Researcher: How does a small helical binder grip a surface that mixes nonpolar side chains with acids, a histidine and exposed backbone? That is the problem at this site on the low molecular weight phosphotyrosine protein phosphatase from Actinomycetes.

The target is: MTETNSHKPTVLFVCVHNAGRSQMAAAYLEHLSRGAIDVRSAGSRPAKEVNPAVVEAMAEDGIDISGRTTKQLTSEQLHDANMVITLGGGVDVPVIPGRKYEDWELTDPAGKDVGAARVLRDDIKARVQSLVSGLLPALHPDAS

The starting minibinder, 65 residues long, is: LTLEERFKALFAQLENEKQYEAAWYEFFREFKKIKSKKEREEALDWIYENTMEFQERMRRKAAKQ

Modeller: The binder's second and third helices meet a target helix bearing Ser75, Glu76, Leu78 and His79, and a target loop running from Asp92 to Arg99. However reasonable they seem, all structures and binding effects here are computed, not measured.

Researcher: What does the first trial, M52V in the binder's third helix, do?

Modeller: It is predicted to destabilize the complex greatly. Met52 lies against target Asp92, Val93 and Pro94, whereas the valine variant has no reliable pose. A short, branched side chain may fail to reach the loop.

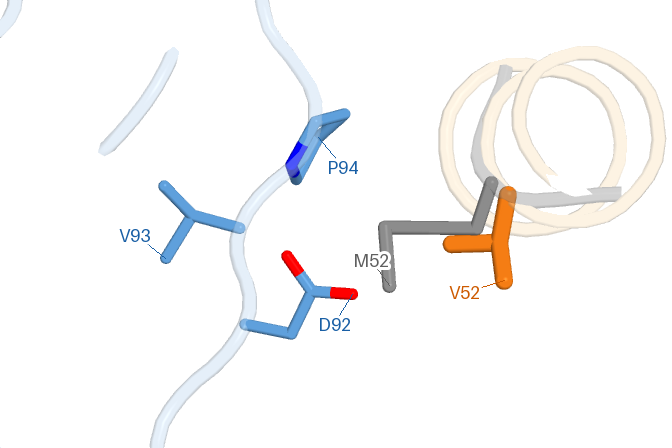
M52V is overlaid on the earlier pose, with the old side chain gray, the new one orange, and target Asp92, Val93 and Pro94 blue. Only one of the repeated predictions is pictured each time, with dashes for its possible hydrogen bonds; the text counts only contacts that most of the models share.

Researcher: And a larger residue there, M52F?

Modeller: Predicted binding is reduced, again with an uncertain pose. Both replacements are nonpolar, so methionine's flexible, unbranched shape is probably what suits this spot.

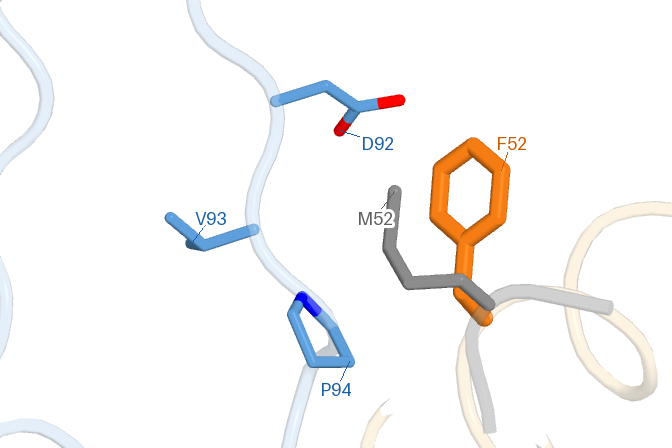
M52F is shown beside target Asp92, Val93 and Pro94.

Researcher: What about L44Q, in the same helix?

Modeller: It is predicted to be severely damaging. Leu44 rests against target Glu76 and His79, and with glutamine the binder cannot be placed confidently. A polar amide may be a poor substitute for leucine's packing.

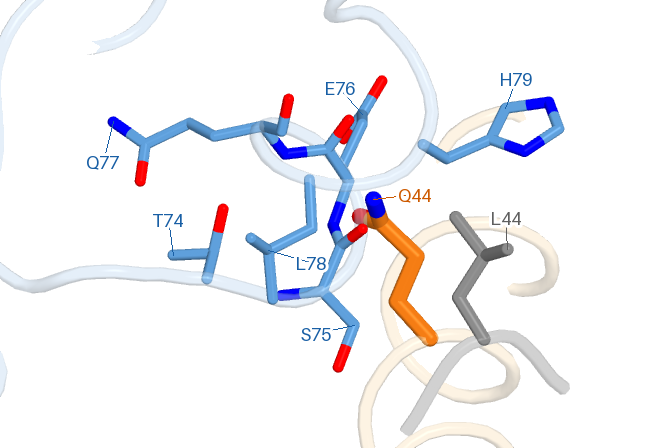
L44Q is overlaid on the earlier pose near target Ser75, Glu76 and His79.

Researcher: How does W24K, in the second helix, fare?

Modeller: Predicted binding is sharply reduced. Trp24 covers target Ile96 and Pro97, and the lysine variant has no dependable pose. A charged chain presumably cannot replace a broad ring on this nonpolar patch.

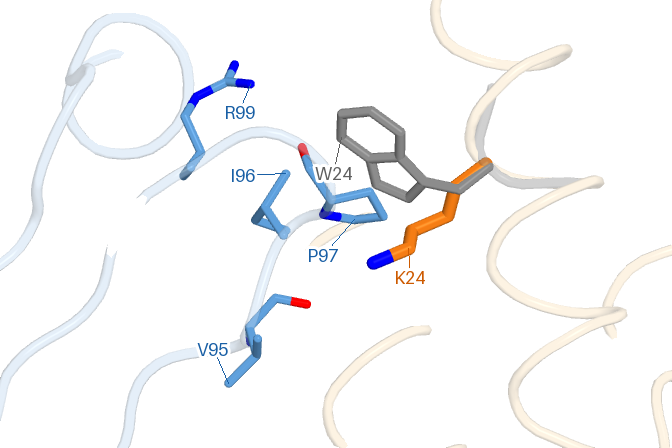
W24K is overlaid on the earlier pose near target Val95, Ile96, Pro97 and Arg99.

Researcher: And Q55R, in the third helix?

Modeller: It is predicted to destabilize the complex strongly. Gln55 only grazes target Pro94 and Val95, yet arginine leaves the pose unresolved. Losing such light contact hardly explains that; the added bulk or charge might.

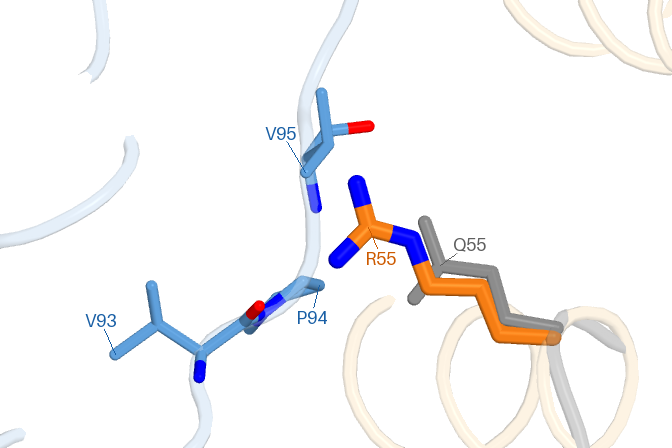
Q55R is overlaid on the earlier pose beside target Val93, Pro94 and Val95.

Researcher: What happens with F28E, in the second helix?

Modeller: Predicted binding is greatly improved, and this variant replaces the start as the running best. Phe28 leans on target His79; glutamate keeps that contact and adds a hydrogen bond, suggesting that the histidine prefers a polar partner. Binder Tyr20 also gains contact with target Pro97 and a hydrogen bond to the Val95 backbone.

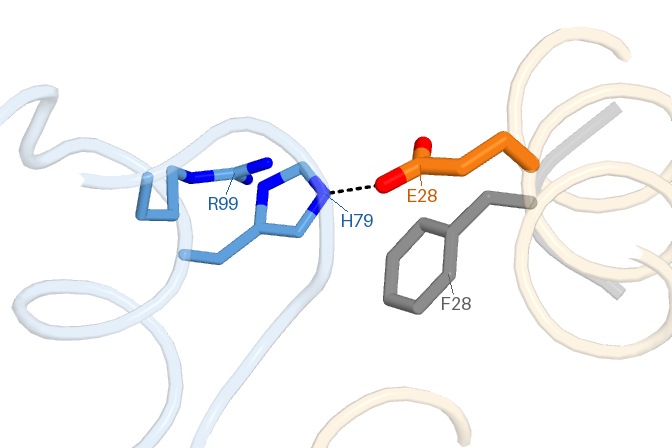
F28E is shown with target His79 and Arg99.

Researcher: With Glu28 in place, what does L44S do?

Modeller: It is predicted to be very damaging. Leu44 here touches target Ser75, Glu76 and His79, while serine gives no trustworthy pose. It is probably too small and polar to fill leucine's space.

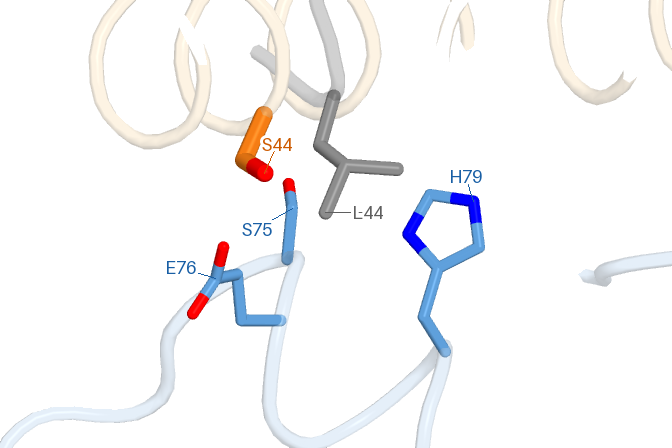
L44S is shown with target Ser75, Glu76 and His79.

Researcher: And T51M, in the third helix?

Modeller: This substitution is predicted to stabilize the complex and is carried forward. Thr51 contacts target Pro94, and methionine reaches Ile96 too, plausibly burying more nonpolar surface. Binder Trp24 also gains contact with target His79, and binder Gln55 hydrogen-bonds to the target's Val93 backbone.

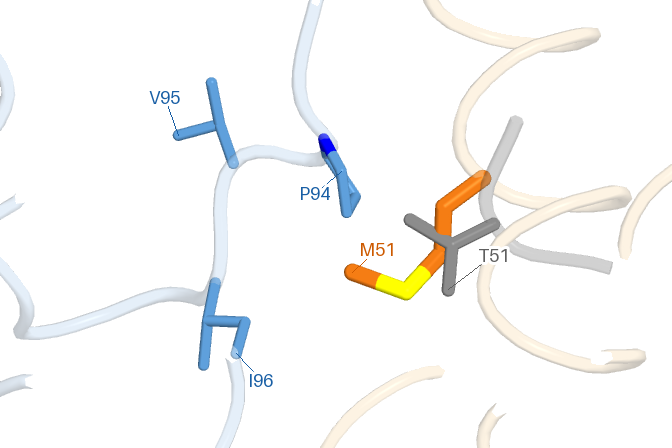
T51M is shown beside target Pro94, Val95 and Ile96.

Researcher: What comes of reversing a charge in that helix, with E41R?

Modeller: Predicted binding is essentially unchanged, so Glu41 stays. It sits near the like charge of target Glu76, while arginine rests against that residue. The apparent repulsion seems to cost little.

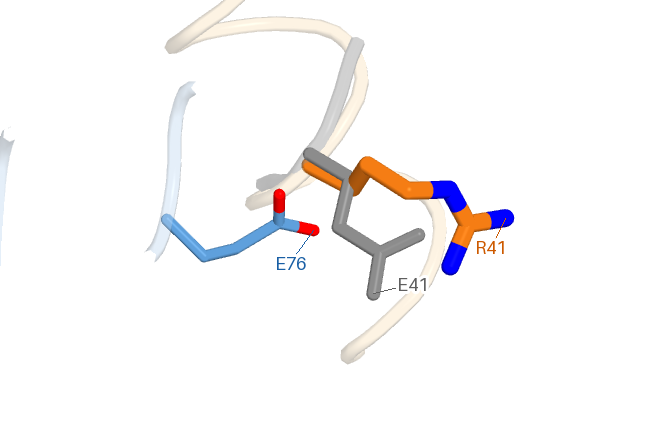
E41R is shown with target Glu76.

Researcher: How about Y48N, two turns along?

Modeller: It is predicted to be tolerated, without displacing the running best. Tyr48 contacts target Ser75, Leu78, Pro94 and Ile96 and hydrogen-bonds to the His79 backbone. Asparagine keeps Pro94 and hydrogen-bonds to Ser75. In the binder, Tyr20 loses its hold on the loop, and Glu28 gains packing against target His79 as Trp24 loses it. The gains may offset the losses.

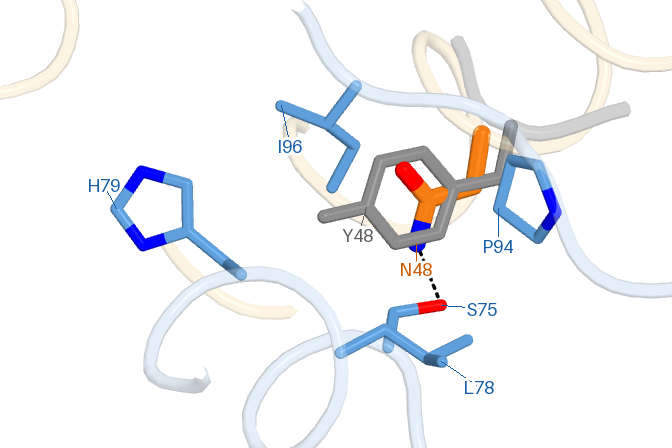
Y48N is shown with target Ser75, Leu78, His79, Pro94 and Ile96.

Researcher: What does Q55V do?

Modeller: Predicted binding is about unchanged, and Gln55 is kept. Glutamine now hydrogen-bonds to the backbone of target Val93 and Val95, while valine makes no lasting contact. Binder Met51 loses target Pro94, and binder Arg59 its salt bridge to target Asp92. Perhaps in compensation, binder Arg40 forms a salt bridge with target Glu76, and binder Glu41 hydrogen-bonds to the target's Ser75 backbone.

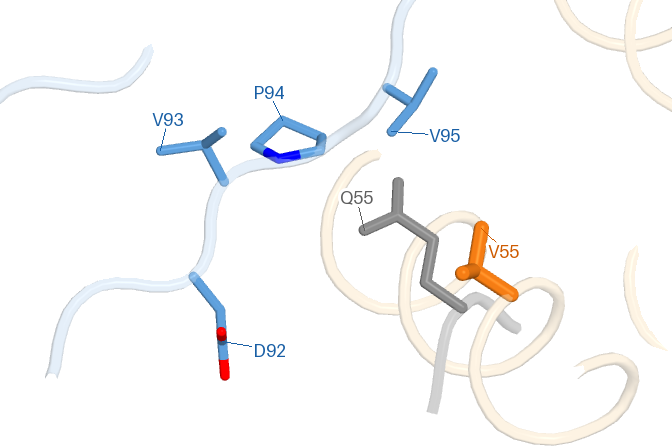
Q55V is shown beside target Asp92 through Val95.

Researcher: And L44V, which keeps that position nonpolar?

Modeller: It is predicted to destabilize the complex severely. Both residues touch target Ser75 and His79, so the contacts do not explain it. Valine's shorter reach or lower helix propensity may matter; hydrophobicity alone seems insufficient.

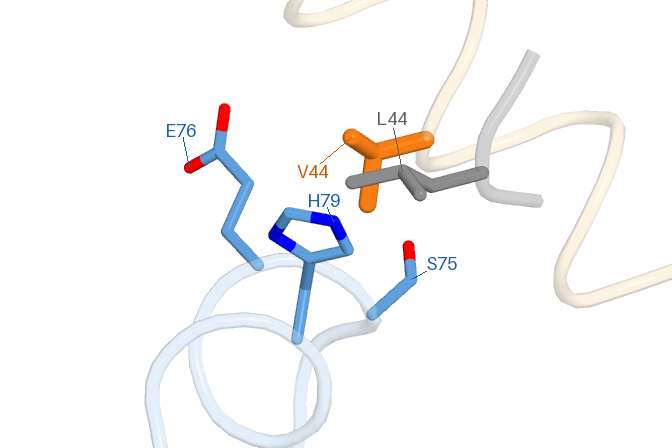
L44V is shown with target Ser75, Glu76 and His79.

Researcher: What about E53Q, also in the third helix?

Modeller: It is predicted to be neutral and is not retained. Neither residue engages the target steadily. Binder Glu41 and Tyr48 gain hydrogen bonds to the backbone of target Glu76 and Ser75, respectively, without evident benefit.

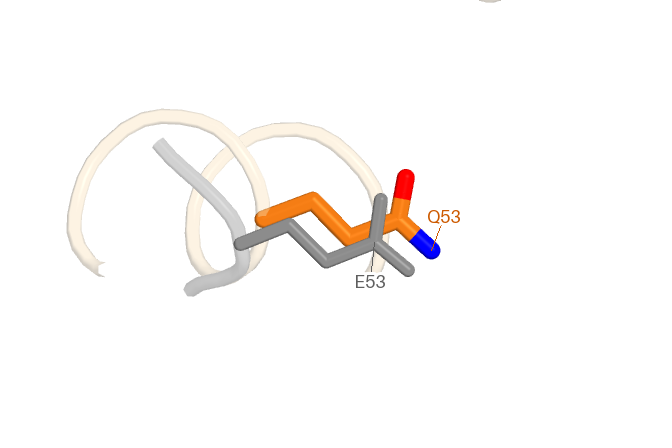
E53Q is shown with no target residue close enough to draw.

Researcher: How does Y48M compare with the running best?

Modeller: It is predicted to be advantageous and joins Glu28 and Met51. Methionine keeps target Ser75, Leu78 and Pro94, gives up Ile96, and trades tyrosine's hydrogen bond to the His79 backbone for packing against that residue. A flexible chain may fit better between the target's helix and loop.

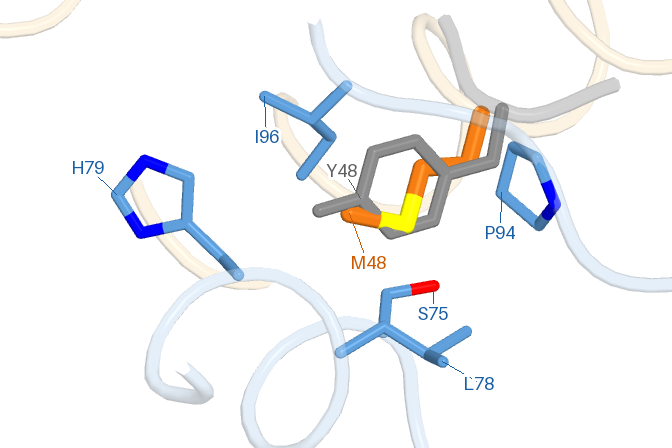
Y48M is shown with target Ser75, Leu78, His79, Pro94 and Ile96.

Researcher: And M51S on that design?

Modeller: It is predicted to be tolerated, with no gain, so Met51 remains. Methionine contacts target Pro94 and Ile96, while serine merely brushes Pro94. Binder Met48 picks up Ile96, which may be why a long side chain at 51 is now dispensable.

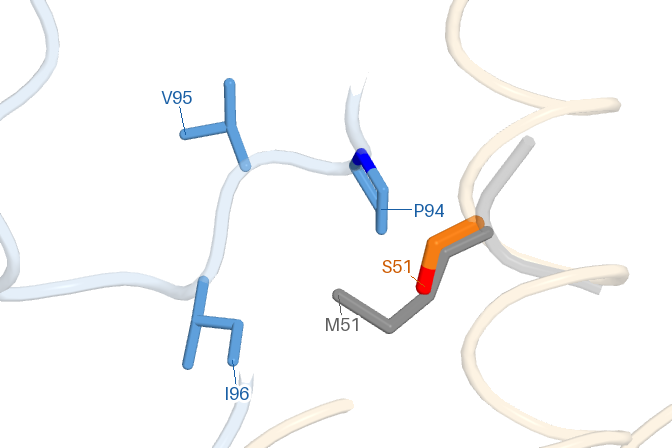
M51S is shown beside target Pro94, Val95 and Ile96.

Researcher: What does E41R do in this background?

Modeller: Predicted binding is again effectively unchanged, and the substitution is left out. Both residues touch target Glu76, and removing the like-charge pairing brings no clear advantage.

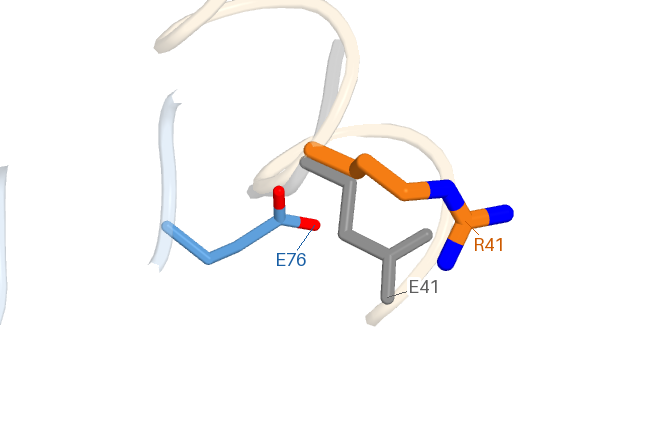
E41R is shown next to target Glu76.

Researcher: And M48E?

Modeller: It is predicted to be damaging. Glutamate keeps target Ser75 and Pro94 and hydrogen-bonds to Ser75, but loses methionine's contacts with Leu78 and His79. The bond probably cannot repay the lost packing and the partial burial of a charge.

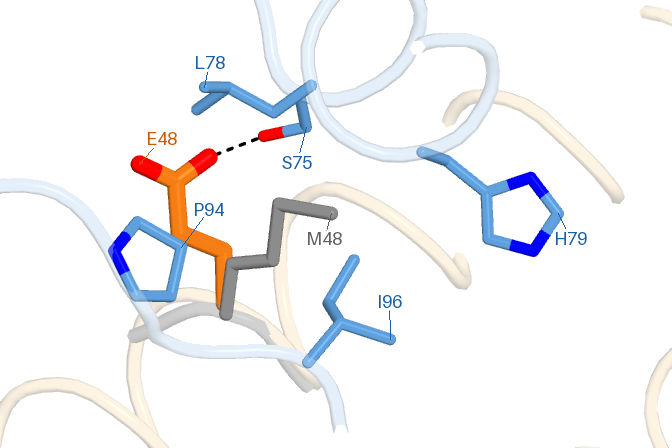
M48E is shown with target Ser75, Leu78, His79, Pro94 and Ile96.

Researcher: What about N50F, nearby in the third helix?

Modeller: Predicted binding is much the same, and Asn50 stays. Neither side chain makes steady contact with the target, so the ring apparently has nothing to cover.

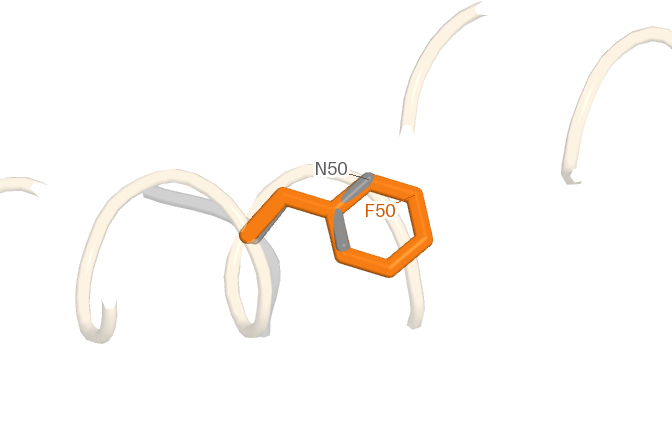
N50F is shown with no target residue near enough to include.

Researcher: And Y20V, in the second helix?

Modeller: It is predicted to destabilize the complex. Tyr20 hydrogen-bonds to the backbone of target Val95 and lies against Pro97; valine does neither, presumably for lack of reach and a hydroxyl. Binder Met51 also loses target Pro94. Binder Met48 gains target Ile96, and binder Glu41 no longer has target Glu76's charge close by, but these changes do not appear to compensate.

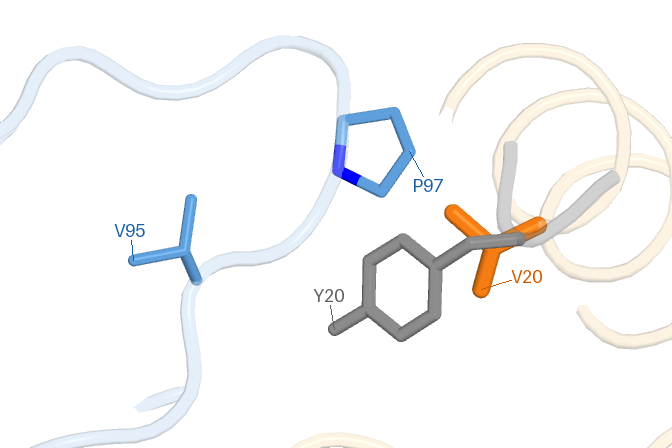
Y20V is shown with target Val95 and Pro97.

Researcher: Which design is best overall?

Modeller: The one carrying F28E, Y48M and T51M. Its predicted binding is greatly improved over the start, and its interface is modelled with confidence.

Its sequence is: LTLEERFKALFAQLENEKQYEAAWYEFEREFKKIKSKKEREEALDWIMENMMEFQERMRRKAAKQ

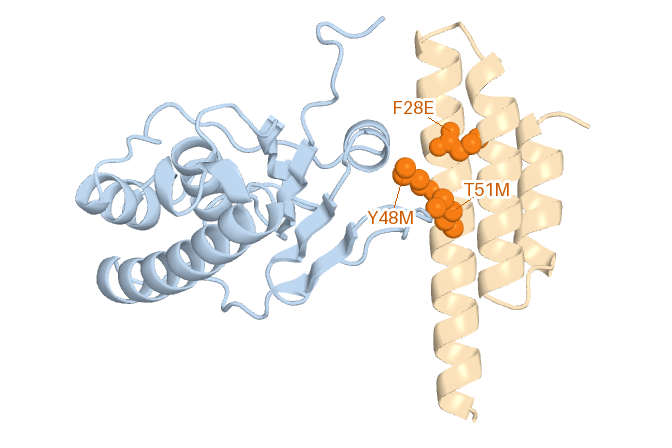
The whole final complex is shown with the target pale blue, the binder pale orange and the side chains that differ from the start as orange spheres.

Researcher: What does this target want from a binder?

Modeller: Along the target helix, the predictions favor binder Glu28 as a hydrogen-bonding partner for His79, leucine at 44, and a flexible methionine at 48 bridging to the loop. On the loop, they favor binder Met52 against target Asp92 through Pro94, binder Trp24 over Ile96 and Pro97, and binder Tyr20 reaching the Val95 backbone. Met51 helps relative to threonine, though serine does about as well once Met48 is present. Binder Glu21, Tyr25, Phe31 and Asp45 also meet the target, but no trial tests them.

The predictions argue against glutamine, serine or valine at binder position 44, valine or phenylalanine at 52, valine at 20, lysine at 24, glutamate at 48 and arginine at 55. They show little return from reversing the charge at 41 or from the substitutions at 50 and 53, which lie off the interface.